The starting design is an antibody Fv that sits against a largely helical face of its target, Death on curing protein.

Target sequence: MAYRVVWSPKAVEDVEAIAAYIARDSPSYAAAVVQRVIEITSKLSEEAKHGRLIPEIEESTIIEQFAYSYRLIYRIESDIVTVAALIHGKRLLYLTD

Starting design: VH: QVQLQESGPGLVKPSETLSLTCTVSGFPISNYSLHWVRQAPGKGLEWLGVIRYNGKTYYNTPFTSRLTISVDTSKNQFSLKLSSVTAADTAVYYCARSQIFYFEHWGQGTLVTVSS VL: EIVLTQSPDFQSVTPKEKVTITCRASQSNSYPYHWYQQKPDQSPKLLIKHTSYLDSGIPSRFSGSGSGTDFTLTINSLEAEDAATYYCQQWRSGIWTFGQGTKLEIK

Predicted starting complex, target first:
């Protein structure tokens, strides 16, 4: 195993909130977004570096992949990948850290 | 070692409040969702509710008026209170942990009997 | 409300046979399923997550598949230790739902 994959509390809340939000109008699209998130995160132990750096800042450890129109954001540190956020693709990630 | 252990009275009288505690170890309680699941004798598993790492609770529809789940992070414990119990609430009660989707760790379960 | 219905409720099976258990949602929602094994007087144990991913330490004779509303757990070449009750479970938008269970007994 290349990486240990963990989830931040924020990322968990993001998935739940986005799934609930989408499901108001399209339960099938909500499920599709969640399934794509699962596909991406299930492969991060081996393929975490296959995403792209986020455009908002120069930060070599913060990477994104897309689940449909949503940005799945994660951080690679040492042997750990932390799933950090899921946000709509038109939103900018505002990092205060 | 991730561990969850249920505790509380094994016998509760009808109309009273069933109260259980789950003591956890081997993980930071604030980073996971914590659940109660029960199983009536000879029956299947029934999800009761969850308390999330942000303190919010969500309860299965039949229990919304009777169930309270709370957490005490200083003691690494979370609790269940189920009010106005009847014989139908007799079950093995499990605590369990998830990040989101599935229950990766379970307690051993504790039988609670509701009887006069 | 989503109901998960497993089939069969009960099955008596011979060792080394292939066993298939199905789980069906009452409404199409396309969320993936998870599977648990519960032996008598024990707590449930996670077998399969996200439809087809075996949990750590689970023998390869267990497999899962499916899509849409219909999902299956398959045990290839059943062993005596596989006598247990099996549950499917789905997460959907903050709700965790179990199927009613399938009990397997070994002849």
């Amino acid at each position: 195993m290349a990486y240990r994959v963990v989830w931040s509390p924020k990322a968990v809340e993001d998935v739940e909130a986005i799934a609930a939000y989408i499901a108001r109008d399209s339960p099938s699209y909500a499920a599709a977004v969640v399934q794509r998130v699962i596909e991406i995160t299930s492969k991060l132990s081996e393929e975490a570096k296959h995403g792209r750096l986020i455009p908002e800042i120069e930060e070599s450890t913060i990477i994104e992949q897309f689940a449909y129109s949503y940005r799945l954001i994660y951080r690679i540190e040492s042997d750990i990948v932390t799933v950090a956020a899921l946000i709509h693709g038109k939103r900018l990630l505002y990092l205060t850290d | 070692q991730v561990q969850l252990q249920e505790s509380g009275p094994g016998l509760v009288k009808p109309s009273e409040t069933l109260s259980l505690t789950c003591t956890v170890s081997g993980f930071p309680i604030s980073n996971y969702s914590l659940h109660w699941v029960r199983q009536a004798p000879g029956k299947g598993l029934e999800w009761l509710g969850v308390i999330r790492y942000n303190g919010k609770t969500y309860y299965n529809t039949p229990f919304t008026s009777r169930l309270t789940i709370s957490v005490d992070t200083s003691k690494n414990q979370f609790s269940l209170k189920l009010s106005s119990v009847t014989a139908a609430d007799t079950a093995v009660y499990y605590c369990a942990r998830s990040q989101i989707f599935y229950f990766e760790h379970w307690g051993q379960g504790t039988l609670v009997t509701v009887s006069s | 409300e989503i109901v998960l219905t497993q089939s069969p409720d009960f099955q008596s099976v011979t060792p080394k046979e292939k066993v298939t258990i199905t789980c069906r949602a009452s409404q199409s929602n396309s969320y993936p399923y998870h599977w648990y094994q519960q032996k008598p007087d024990q707590s449930p144990k996670l077998l399969i997550k996200h439809t087809s991913y075996l949990d750590s330490g689970i023998p390869s004779r267990f497999s899962g598949s499916g899509s849409g509303t219909d999902f299956t757990l398959t045990i290839n070449s059943l062993e005596a230790e596989d006598a247990a009750t099996y549950y499917c479970q789905q997460w959907r938008s903050g709700i965790w739902t179990f199927g009613q269970g399938t009990k397997l007994e070994i002849k």

All structures and binding outcomes here come from modelled complexes, so they are predictions rather than measurements. Numbering runs sequentially along each chain, not by an antibody scheme. Binder residues are marked heavy or light, and the rest are the target's.

In CDR-H2, heavy Arg52, Tyr53 and Asn54 meet an acidic patch formed by target Glu13 and Glu16. In CDR-H3, heavy Gln99, Ile100 and Phe101 cover a hydrophobic surface made of target Trp7, Val12, Val15, Val34 and Ile38. The light chain follows the target helix from Ala31 to Ser42.

## Design 1: CDR-H3

Against the parent, here the starting design, heavy Q99V with I100A is predicted to bind far worse. Heavy Gln99 rests on target Trp7, while heavy Ile100 spans Trp7, Val12 and Val15. Alanine is probably too short to cover that patch, though the variant has no reliable pose to confirm it.

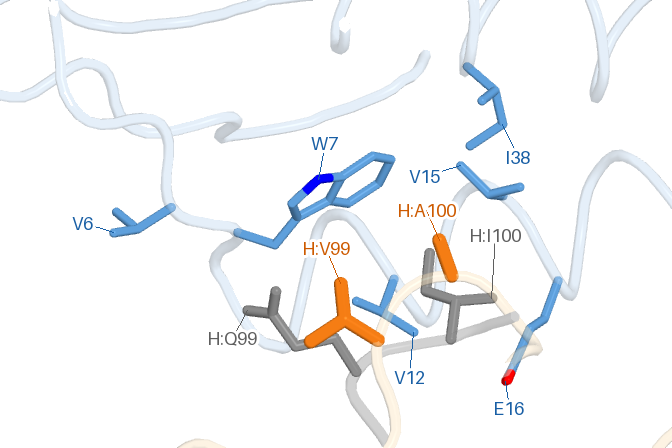
Heavy Q99V and I100A near target Trp7, Val12 and Val15, with old side chains gray, new ones orange and target residues blue. Only one of the repeated predictions is pictured each time, with dashes for its possible hydrogen bonds; some don't hold up in repeat predictions, and the text doesn't count them.

## Design 2: CDR-H3 and CDR-L2

The heavy F101M, light H50Y variant is a weaker predicted binder than the parent. Both original rings lie against target Ile38, and heavy Phe101 also meets Val34. A flexible methionine or a larger tyrosine may fit there less well, but their placement is uncertain.

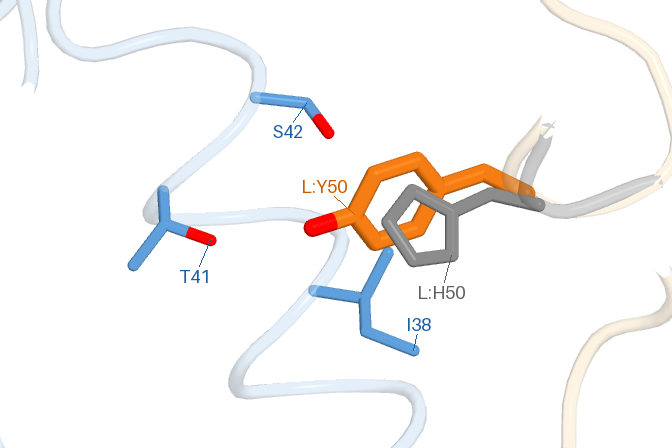
Light H50Y, overlaid on the parent's pose, near target Ile38, Thr41 and Ser42.

## Design 3: CDR-H2

Binding-wise, heavy R52N with Y53I is computed to be greatly impaired. Heavy Arg52 forms a salt bridge with target Glu16, and heavy Tyr53 hydrogen-bonds to Glu13 and the Pro9 backbone. No dependable pose emerges, but losing both charge and hydroxyl plausibly leaves the acidic patch short of partners.

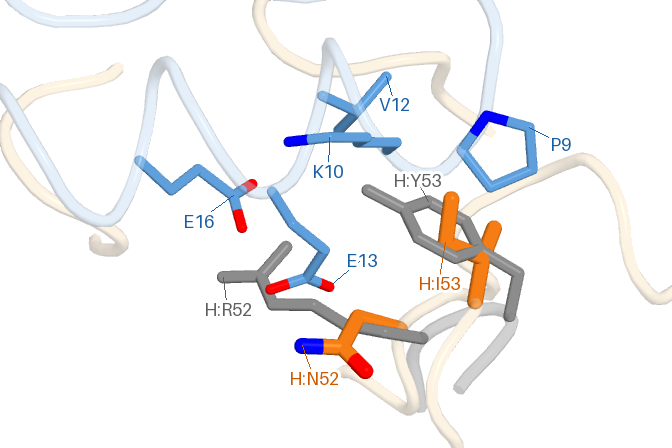
Heavy R52N and Y53I, overlaid on the parent's pose, near target Pro9, Glu13 and Glu16.

## Design 4: CDR-H2 and CDR-H3

For heavy R52P with Q99Y, the prediction is far worse binding than the parent's. Proline cannot replace the salt bridge to target Glu16 and may distort the loop, while tyrosine adds bulk beside Trp7. With the pose unresolved, either could be responsible.

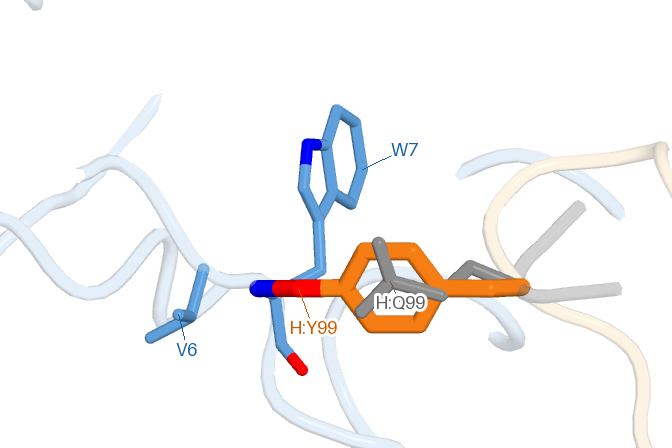
Heavy Q99Y beside target Val6 and Trp7.

## Design 5: CDR-L1 and CDR-L3

Light P32D with W91F is expected to make a much weaker binder than the parent. Light Pro32 touches target Ile38, and light Trp91 touches Val34. The variant cannot be placed confidently, but a carboxylate and a smaller ring seem poor matches for this nonpolar surface.

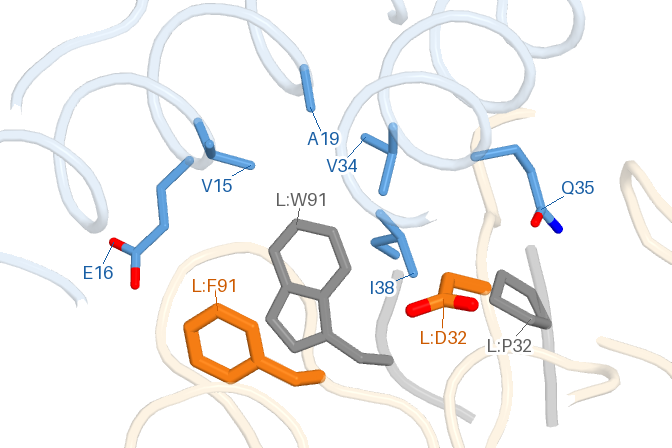
Light P32D and W91F near target Val34 and Ile38.

## Design 6: CDR-H2

Predicted binding improves with heavy R52Y and N54S. Heavy Tyr52 trades arginine's salt bridge to target Glu16 for a hydrogen bond and lies against both Glu13 and Glu16. Heavy Ser54 keeps asparagine's hydrogen bond to Glu13.

The neighbours adjust too. Heavy Phe101 gains packing against target Val15 and Glu16, heavy Tyr53 reaches Lys10 but loses both hydrogen bonds, and heavy Gln99 leaves Trp7. Broader packing may outweigh the lost polar contacts, although neither substitution can be credited alone. Both are carried forward in the new parent.

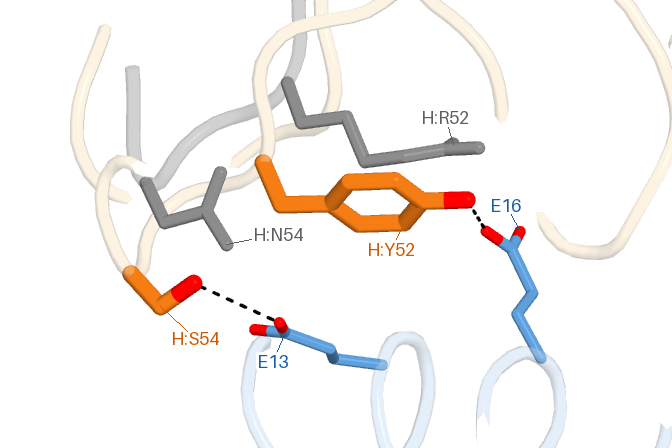
Heavy R52Y and N54S beside target Glu13 and Glu16.

## Design 7: CDR-H2 and CDR-L3

Against this parent, heavy K56N with light W91H is predicted to bind far worse. Heavy Lys56 only grazes target Glu13, whereas light Trp91 now lies across Glu16, Ala19 and Ala20. Shrinking that ring seems the likelier cost, though there is no trustworthy pose to inspect.

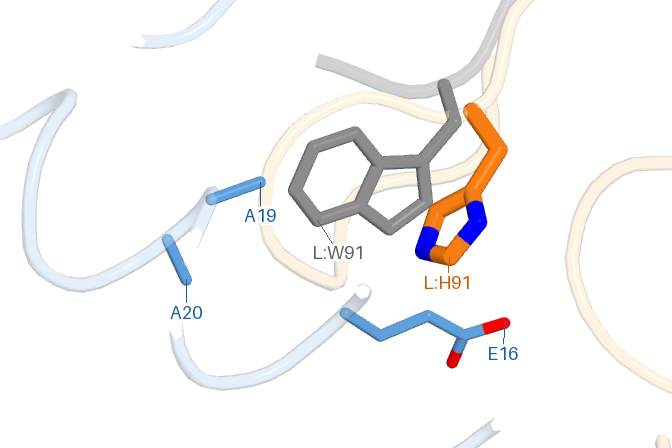
Light W91H, overlaid on the parent's pose, near target Glu16, Ala19 and Ala20.

## Design 8: CDR-L2 and CDR-L3

Light Y53K with W91Y is modelled as a much weaker binder than the parent. Light Tyr53 packs against target Ser42 and hydrogen-bonds to it, which lysine may not reproduce. Tyrosine also offers less surface than light Trp91 to Glu16, Ala19 and Ala20. The new contacts remain undetermined.

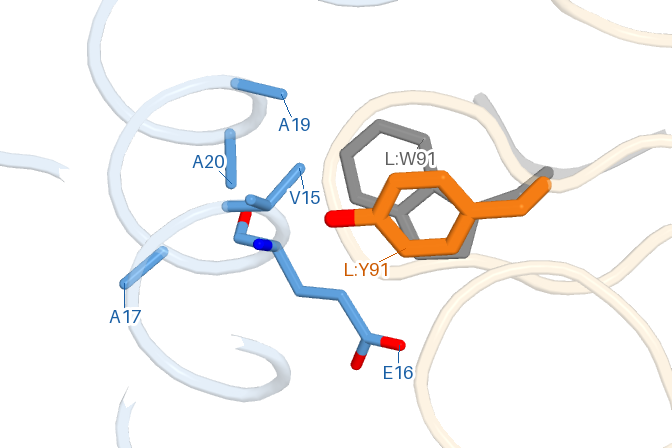
Light W91Y, overlaid on the parent's pose, near target Glu16, Ala19 and Ala20.

## Design 9: CDR-H1 and CDR-H2

Binding-wise, heavy N31D with K56R is predicted to be about unchanged. Heavy Asp31 loosens asparagine's contact with target Pro9, while heavy Arg56 turns a glancing contact with Glu13 into a salt bridge. The effects may cancel, or both may be small. The parent stays.

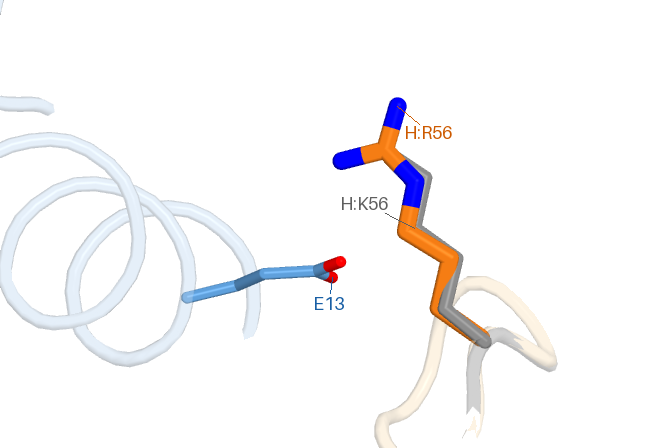
Heavy K56R beside target Glu13.

## Design 10: CDR-H3 and CDR-L1

For heavy I100M with light Y31W, computed binding is far worse than the parent's. Heavy Ile100 fits against target Trp7, Val12 and Val15, and light Tyr31 against Ala30, Ala31 and Val34. Both replacements are hydrophobic, so shape may be the problem, but the variant finds no convincing pose.

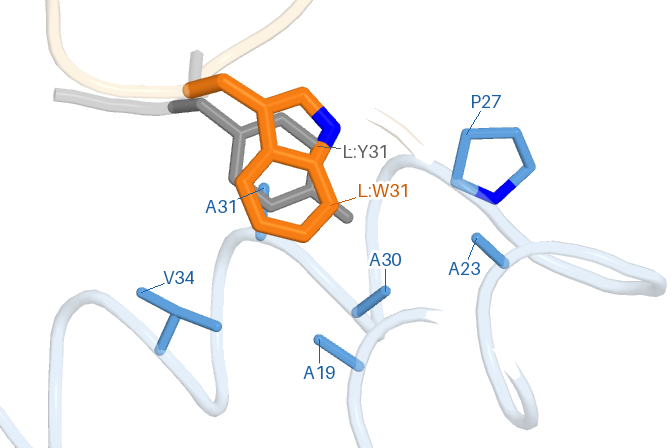
Light Y31W near target Ala30, Ala31 and Val34.

## Design 11: CDR-H2

Heavy Y52N with Y53N gives a much weaker predicted binder than the parent. Together the tyrosines cover target Pro9, Lys10, Glu13 and Glu16. Asparagines can still hydrogen-bond but probably lack the reach and packing surface, and where they settle is unclear.

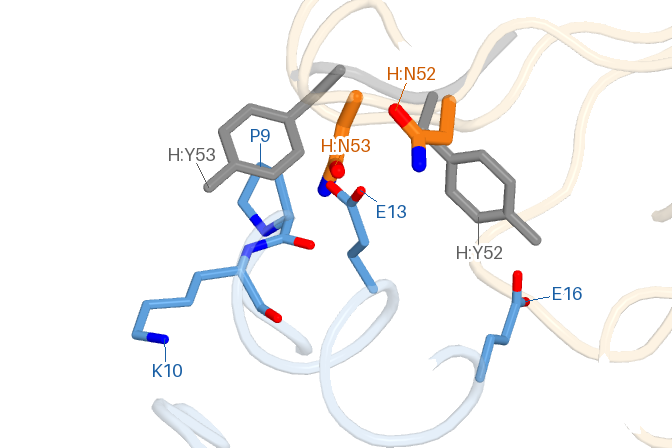
Heavy Y52N and Y53N, overlaid on the parent's pose, near target Pro9, Lys10, Glu13 and Glu16.

## Design 12: CDR-H2 and CDR-H3

Modelled binding is impaired by heavy K56R with I100R. Heavy Arg56 again bridges to target Glu13, but heavy Arg100 keeps only Trp7, giving up Val12 and Val15. New packing elsewhere, including heavy Tyr52 on Val12 and heavy Phe101 on Ile38, apparently fails to compensate. Since design 9 tolerates heavy K56R, the charge at the hydrophobic patch is the likelier cause.

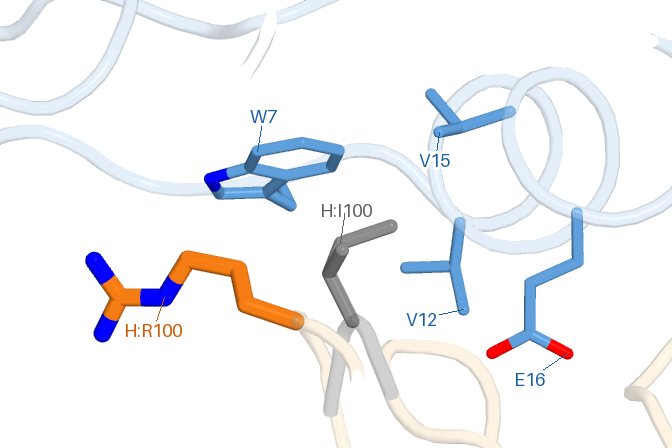
Heavy I100R near target Trp7, Val12 and Val15.

## Design 13: CDR-H2 and CDR-H3

Relative to the parent, heavy Y52L with I100Y is expected to bind far worse. Leucine cannot keep the hydrogen bond to target Glu16, and tyrosine may crowd the site among Trp7, Val12 and Val15. Without a secure pose, both remain inferences.

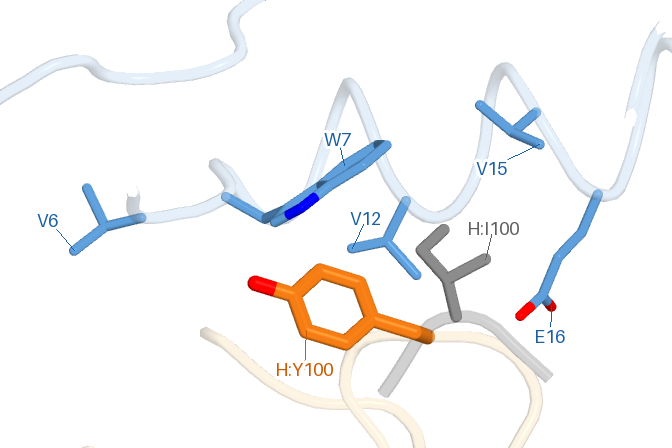
Heavy I100Y, overlaid on the parent's pose, near target Trp7, Val12 and Val15.

## Design 14: CDR-H3 and CDR-L3

The heavy I100L, light W91L variant is a much weaker predicted binder than the parent. One substitution moves a methyl branch beside target Trp7, Val12 and Val15, while the other removes a broad ring from Glu16, Ala19 and Ala20. The pose is uncertain, as in the earlier designs that replace light Trp91.

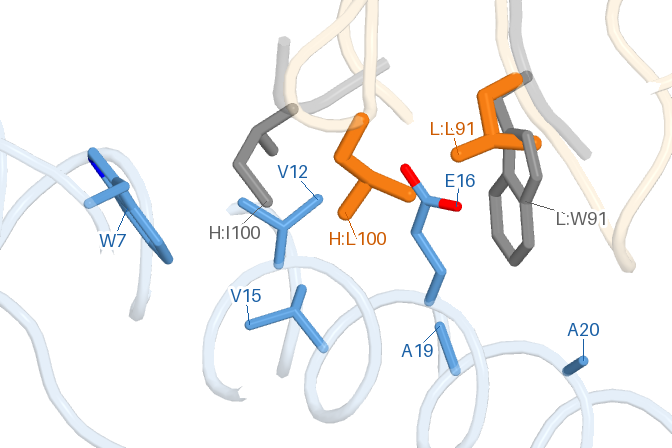
Heavy I100L and light W91L, overlaid on the parent's pose, near target Trp7, Val12, Glu16 and Ala19.

## Design 15: CDR-H3 and CDR-L3

Binding-wise, heavy I100L with light G94Y is predicted to be greatly improved. Heavy Leu100 keeps isoleucine's contacts with target Trp7, Val12 and Val15. Where light Gly94 has no steady contact, tyrosine packs against Glu16 and Ala20 and hydrogen-bonds to the Ala17 backbone. Heavy Gln99 gains Val12, while heavy Tyr52 leaves Glu13 and heavy Tyr53 leaves Pro9 and Lys10.

The added ring plausibly drives the gain, though it is not tested alone. Leucine's acceptance here also points to light W91L as the trouble in design 14. This design becomes the parent.

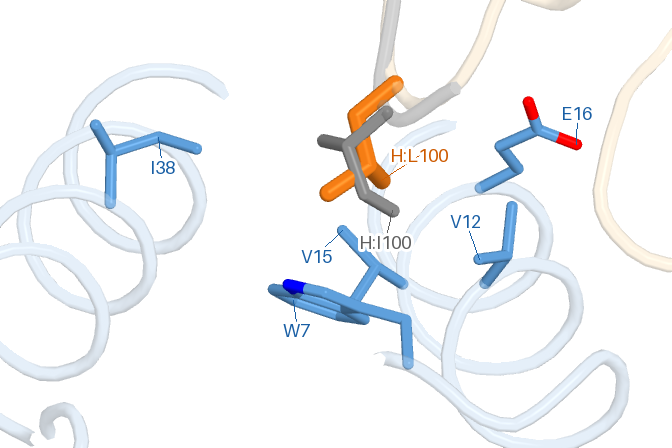
Heavy I100L near target Trp7, Val12 and Val15.

## Design 16: CDR-H2 and CDR-H3

Against the new parent, heavy Y52R with Q99E is computed to bind far worse. Heavy Arg52 restores the salt bridge to target Glu16 in place of tyrosine's packing and hydrogen bond, and heavy Glu99 keeps Trp7 but loses Val12. Although heavy Tyr53 regains Pro9 and Glu13, light Tyr94 loses Ala17 and Ala20. That disturbance, or a carboxylate beside the hydrophobic patch, may explain the drop.

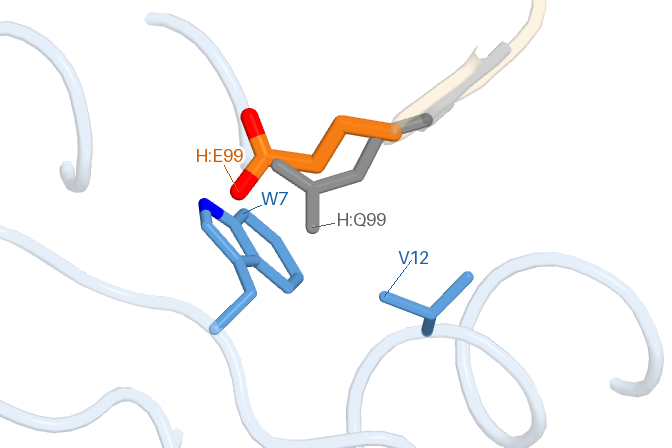
Heavy Q99E beside target Trp7 and Val12.

## What this target wants

The best overall is design 15, carrying heavy R52Y, N54S and I100L with light G94Y. It is predicted to bind far better than the start, with moderate confidence in its modelled interface.

Final design: VH: QVQLQESGPGLVKPSETLSLTCTVSGFPISNYSLHWVRQAPGKGLEWLGVIYYSGKTYYNTPFTSRLTISVDTSKNQFSLKLSSVTAADTAVYYCARSQLFYFEHWGQGTLVTVSS VL: EIVLTQSPDFQSVTPKEKVTITCRASQSNSYPYHWYQQKPDQSPKLLIKHTSYLDSGIPSRFSGSGSGTDFTLTINSLEAEDAATYYCQQWRSYIWTFGQGTKLEIK

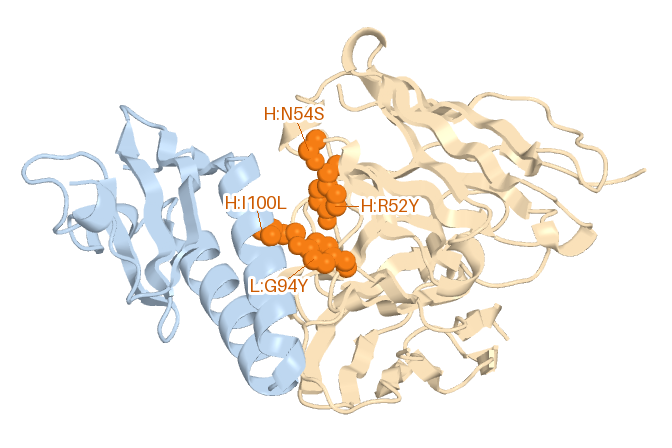
The final complex, with the target pale blue, the binder pale orange and side chains that differ from the start as orange spheres.

The predictions favor a branched aliphatic side chain, leucine or isoleucine, at heavy 100 against target Trp7, Val12 and Val15, flanked by neutral heavy Gln99 and aromatic heavy Phe101. Around target Glu16 they favor rings: heavy Tyr52 for packing and a hydrogen bond, light Trp91 for breadth, and light Tyr94 to reach Ala20 and the Ala17 backbone. Light Tyr31, Pro32 and His50 are worth keeping along the helix bearing Val34 and Ile38.

Because the substitutions come in pairs, these individual preferences are inferred. The predictions argue against shrinking light Trp91, placing charge or extra bulk against the hydrophobic surface, and counting on an added salt bridge to make up for lost packing.